# Designing a helical minibinder against a YiiD_Cterm thioesterase

The starting design was a 67-residue, three-helix minibinder lying across a helix and a neighbouring strand of its target, a thioesterase (YiiD_Cterm) from Planctomycetes bacterium Pla133. The target sequence may represent only one domain of that protein.

Target: MSLYPPYLLGGVRMVAVATDLRGCRVRVRHGLLNRNLNGTVFGGTLYSAADPIYAVLFWQIFAREGRAVRVWTRSASVRFRAPVTTSIEYDFHIDDDVVDRARSALDARGKFEQALHVAGVAPDGKVCVEIETVVHLAAR

Starting design: DRRQRIAQTRLLASIIMFLQEQAREDGDEDARRASGELLPQLIDVLEDDDEEVRATAASELAAIASQ

The binder's first helix ran along the target helix bearing P52, V56, W59 and Q60, reaching the strand residues V71 to T73 at one end and M14 to V17 at the other. Its second helix met target T19 and L21 in a loop, along with the helical stretch from W59 to R64. All structures and binding outcomes here were computed, not measured.

## Round 1: L12Y

L12, in the binder's first helix, packed against target W59 and Q60. Replacing it with tyrosine appeared to compromise predicted binding. The variant could not be placed on the target with confidence, so its contacts were unknown. A rigid aromatic ring may have been too bulky for a site that accommodated leucine.

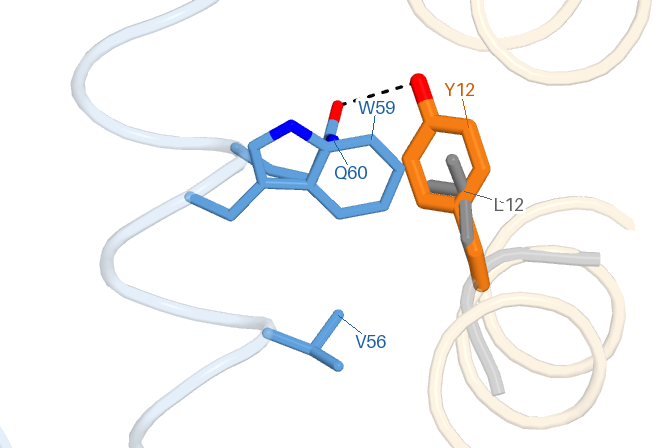
L12Y beside target V56, W59 and Q60, with the old side chain in gray, the new one in orange and target residues in blue. These views use one predicted model apiece and draw its polar contacts as dashes; the text follows the consensus of the predictions, so the two can differ.

## Round 2: Q4N

Binder Q4, near the start of the first helix, rested on target W72 and hydrogen-bonded to the backbone of T73. Q4N was likely a setback for binding. No reliable arrangement of the complex emerged. Asparagine keeps the amide but is one carbon shorter, which may have put the target strand out of reach.

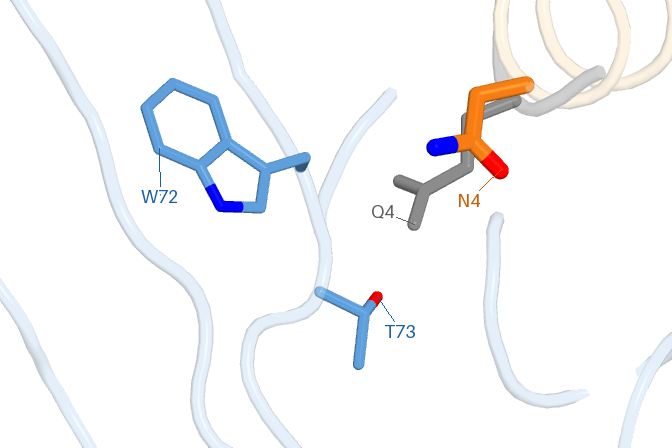
Q4N near target W72 and T73.

## Round 3: V45S

V45, in the binder's second helix, lay against target W59. Relative to the best design so far, V45S made the predicted interaction much weaker. The binding geometry was again uncertain, but a small polar serine would plausibly cover the tryptophan ring less well than valine did.

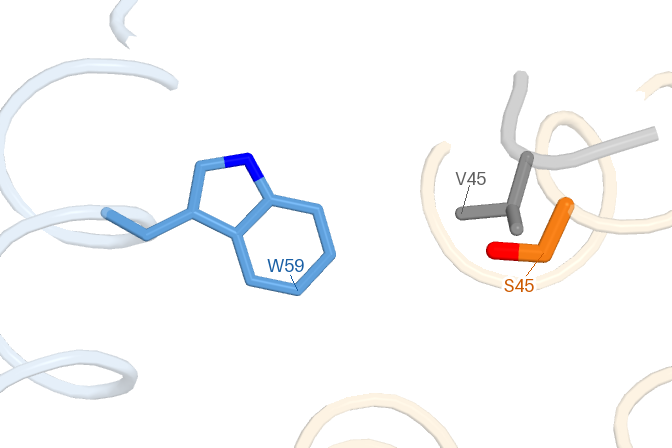
V45S next to target W59.

## Round 4: Q8M, A13G and M17L

All three substitutions fell in the binder's first helix. Q8 touched target V56 and hydrogen-bonded to the V71 backbone, while A13 and M17 had no consistent contact. Next to the starting design, the variant was predicted to bind far better, and it became the best design so far.

M8 packed among target A55, V56, W59 and V71. G13 stayed off the interface, L17 only grazed target Y4, and binder Q4 lost its contact with W72. A flexible, nonpolar methionine filling a hydrophobic patch was the most plausible explanation, although the three substitutions were not tested separately.

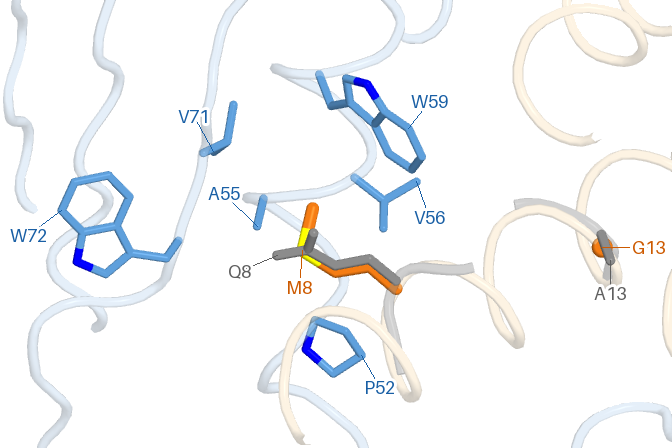
Q8M and A13G, with target P52, A55, V56, W59, V71 and W72.

## Round 5: S59V

Binder S59 sat in the third helix, with no stable hold on the target. The binding outlook for S59V was likely neutral, and it was not kept. Valine made no lasting contact either, so its extra hydrophobic surface apparently had nothing on the target to cover.

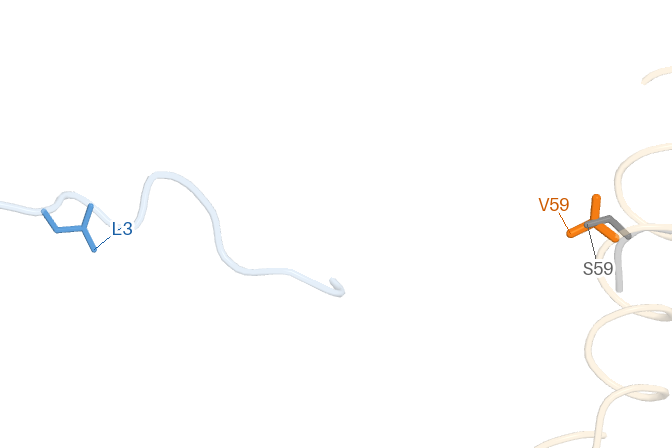
S59V, shown with target L3.

## Round 6: A63M

Binder A63, also in the third helix, made no regular contact with the target. In the models, A63M appeared to compromise binding severely. The methionine reached target P5, so the new contact alone did not explain the loss. A longer side chain here may have disturbed how the binder folded or settled onto the target.

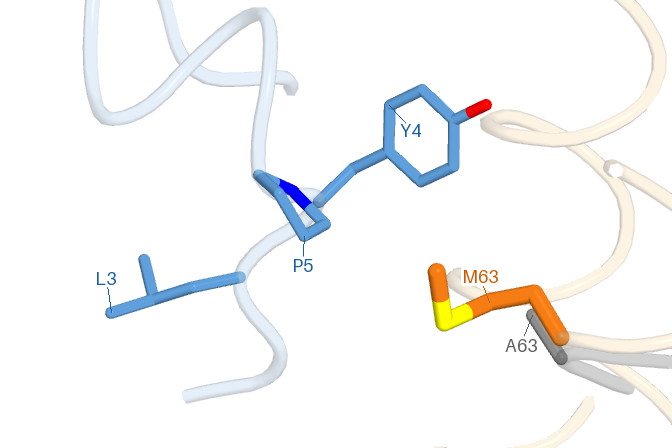
A63M near target L3, Y4 and P5.

## Round 7: R10I, E37S and E60T

In the binder's first helix R10 brushed target Y4, in the second E37 formed a salt bridge with target R64, and in the third E60 brushed target L3. Together, the substitutions were likely a wash for binding and were not carried forward.

I10 packed against Y4, S37 touched and hydrogen-bonded to R64, and T60 had no persistent contact. The salt bridge seemed dispensable, though gains and losses within the group could have cancelled.

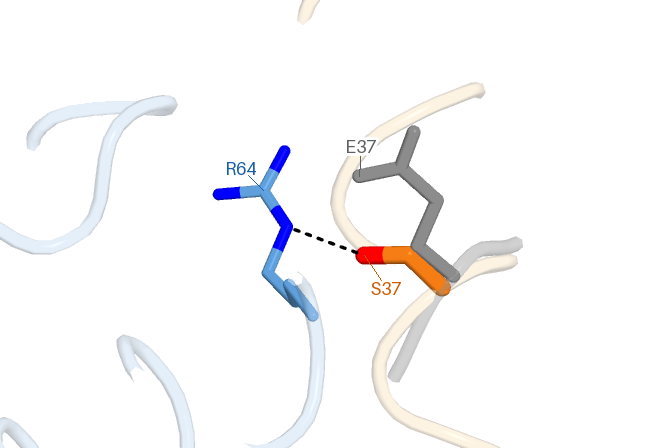
E37S beside target R64.

## Round 8: R10V, Q41K and A63E

Binder R10 lightly touched target Y4, Q41 in the second helix packed against target Q60 and A63, and the binder's own A63 was clear of the interface. Relative to the best design so far, the three substitutions made the modelled interaction much weaker.

V10 and K41 kept the same neighbours and E63 found no partner, so the contacts offered no explanation. A positive lysine near target R64 or a larger side chain at binder position 63 could have contributed, but neither was isolated.

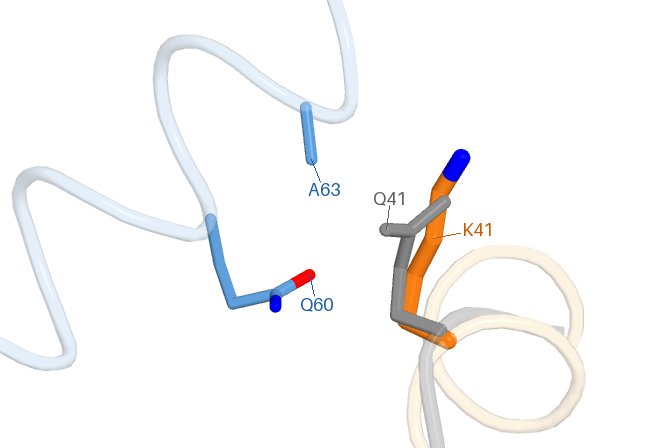
Q41K with target Q60 and A63.

## Round 9: L11A

L11, midway along the binder's first helix, packed against target Y7, P52, I53 and V56. Next to the best design so far, the L11A variant was predicted to bind better, and it took over that role.

A11 retained P52 and V56. Elsewhere, binder I15 gained contact with target M14, and binder L38 with target R64. Leucine may have propped the helices away from the surface, with alanine letting neighbouring residues settle closer.

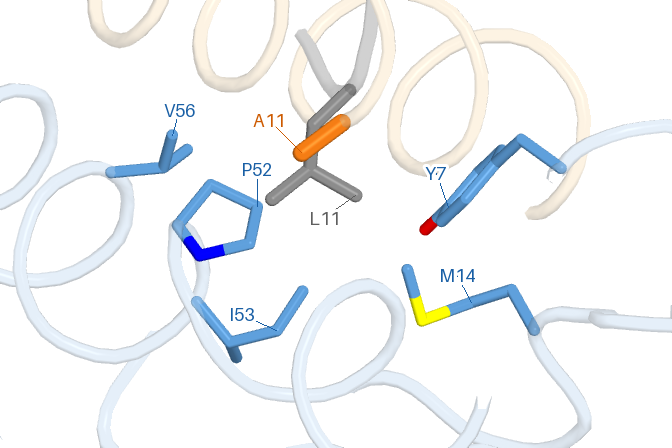
L11A among target Y7, M14, P52, I53 and V56.

## Round 10: M8K

In the design now carrying A11, binder M8 lay against target A55, V56 and W59. The predicted binding outlook for M8K was strongly negative.

K8 kept A55 and W59 and hydrogen-bonded to the V71 backbone, but it lost V56, and binder L38 no longer reached target R64. Burying a charge in this nonpolar patch probably cost more than the hydrogen bond returned. Both glutamine and lysine offered that bond, and both belonged to designs that fared worse than their methionine counterparts.

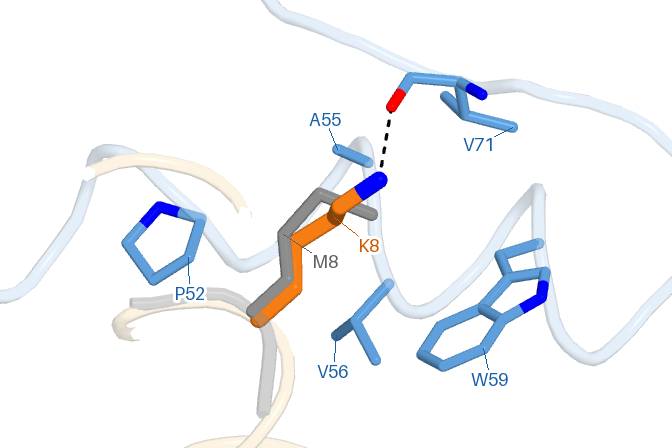
M8K with target P52, A55, V56, W59 and V71.

## Round 11: L38R

L38, in the binder's second helix, packed against target L21, Q60 and R64. By the calculations, L38R appeared to impair binding. Arginine kept L21 and Q60 and added a hydrogen bond to Q60, but lost contact with R64. Repulsion between the two arginines, and a poorer match to nonpolar L21, were plausible causes.

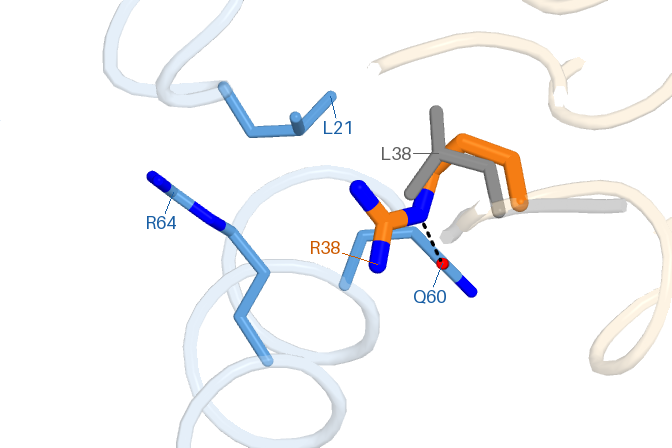
L38R near target L21, Q60 and R64.

## Round 12: L12F

Binder L12 still rested on target W59 and Q60. L12F was likely a step backward for binding. Phenylalanine kept both neighbours and reached target V56, while binder A11 lost its own contact with V56. Since tyrosine had also fared worse, the difficulty was probably the size and shape of the ring, with or without a hydroxyl.

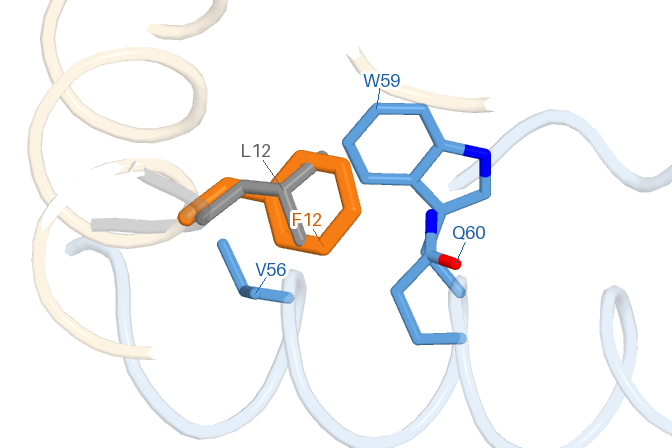
L12F beside target V56, W59 and Q60.

## Round 13: I15V, L38R and Q41A

Binder I15, in the first helix, touched target M14 and V17. In the second helix, L38 met target L21, Q60 and R64, and Q41 met target Q60 and A63. Relative to the best design so far, the combination made the predicted interaction far weaker.

V15 kept only M14, R38 behaved as in round 11, and A41 touched W59 in place of Q60 and A63. The drop exceeded that of L38R alone, suggesting that one or both of the shortened side chains added to it.

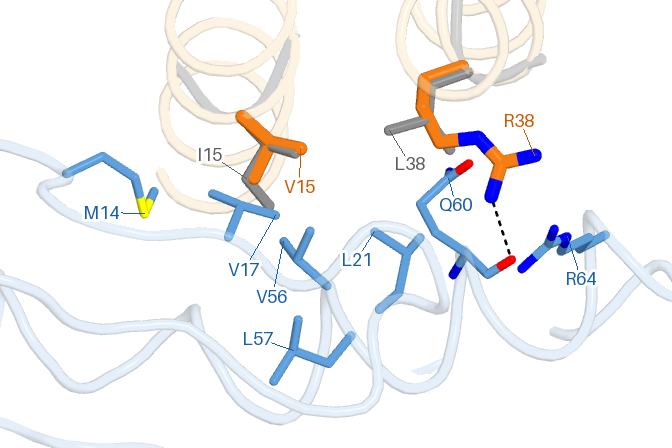
L38R and I15V, with target M14, V17, L21, V56, L57, Q60 and R64.

## Round 14: Q41Y

Binder Q41 lay across target Q60 and A63. Next to the best design so far, the Q41Y variant was expected to bind much worse.

Tyrosine preserved both contacts and added a hydrogen bond to the backbone of target A63, so the contacts did not account for the result. Lysine and alanine had also appeared in poorer designs, albeit with other substitutions. Glutamine's moderate size and neutral polarity may have suited this spot particularly well.

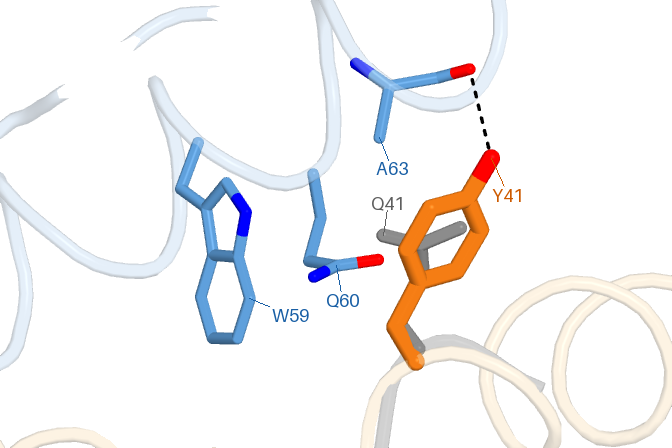
Q41Y next to target W59, Q60 and A63.

## Round 15: I15V

This round changed only binder I15, which packed against M14 and V17 on the target strand. The binding outlook for I15V was likely negative. As in round 13, valine retained M14 but lost V17. Removing a single carbon probably left a gap in the hydrophobic packing.

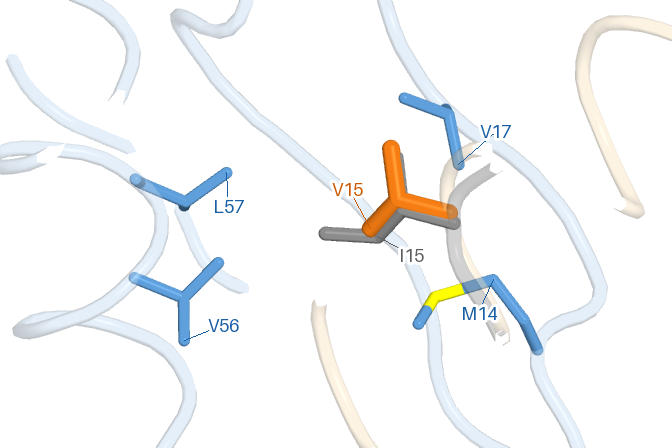
I15V with target M14, V17, V56 and L57.

## Round 16: E37M

Binder E37 both packed against target R64 and formed a salt bridge with it. In the predictions, E37M appeared to be neutral for binding, and glutamate was retained.

Methionine still lay against R64, although binder L38 lost its contact there. Together with the serine in round 7, this suggested that the charge pair contributed little, as is common for salt bridges exposed to water.

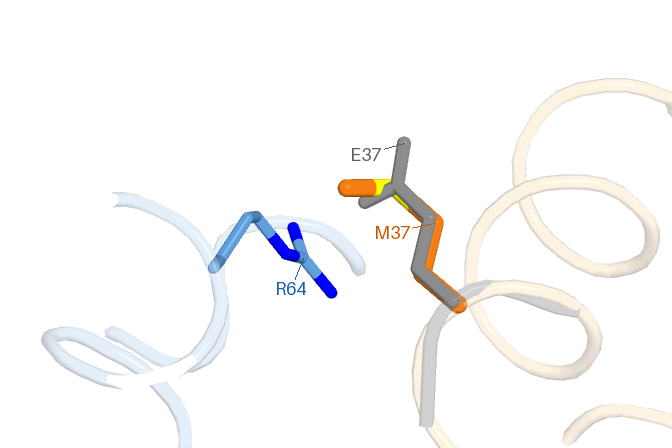
E37M beside target R64.

## Round 17: F18V

F18, in the binder's first helix, covered the target strand at M14, V15, A16 and V17. F18V was likely an improvement in binding and became the best design so far.

Valine gave up target V15 but kept the other strand residues. Binder I15 gained target V56, binder L19 gained target T19, and binder Q22 formed a hydrogen bond to the backbone of target V17. As with L11A, trimming a large side chain seemed to let the rest of the helix sit more snugly.

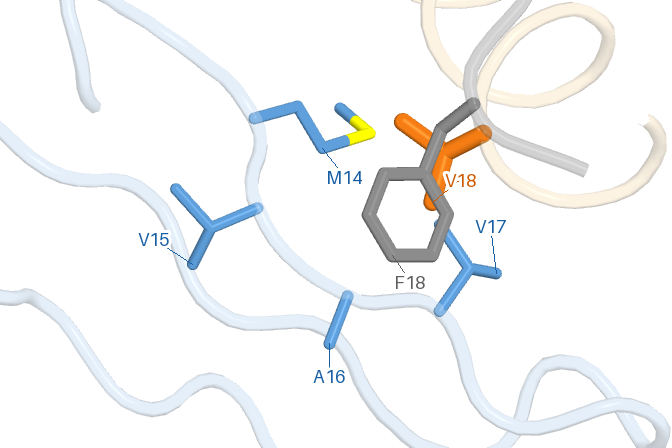
F18V against target M14, V15, A16 and V17.

## The resulting design

The best design overall came from round 17 and carried Q8M, L11A, A13G, M17L and F18V. Its interface was modelled with confidence, and it was predicted to bind far better than the starting design.

Final design: DRRQRIAMTRALGSIILVLQEQAREDGDEDARRASGELLPQLIDVLEDDDEEVRATAASELAAIASQ

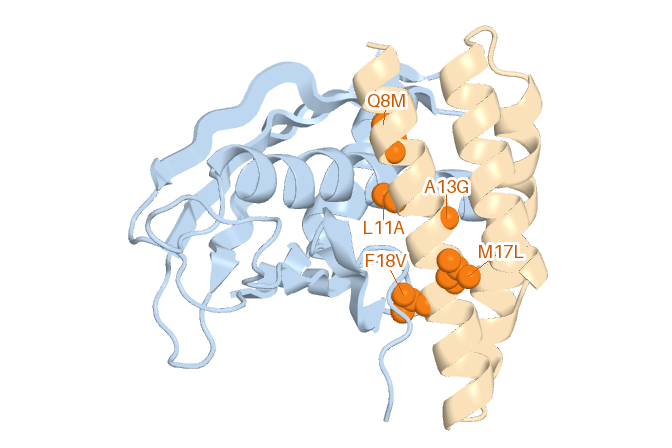
The whole final complex, with the target in pale blue, the binder in pale orange and side chains that differ from the start as orange spheres.

## What this target wants from a binder

The predictions favored a close-fitting, largely nonpolar first helix. Binder position 8 did best with methionine against target A55, W59 and V71. Position 12 preferred leucine to an aromatic ring beside W59 and Q60, and position 15 preferred isoleucine to valine for reaching V17. Smaller side chains won at two sites: alanine at 11, over P52 and V56, and valine at 18, over the strand from M14 to V17. Glutamine at 4 and 22 supplied hydrogen bonds to the target backbone on either side of this core.

On the second helix, the models favored leucine at 38 against target L21, Q60 and R64, glutamine at 41 against Q60 and A63, and valine at 45 on W59. Position 37 was tolerant despite its salt bridge. No substitution in the third helix brought a predicted gain, and position 63 was best left as alanine.

The predictions argued against positive charge at binder positions 8 and 38, aromatic rings at 12 and 41, and shorter side chains at 4, 15 and 45. An added hydrogen bond or contact was a poor guide by itself, and the favored designs were those in which the helices appeared to fit the surface as a whole.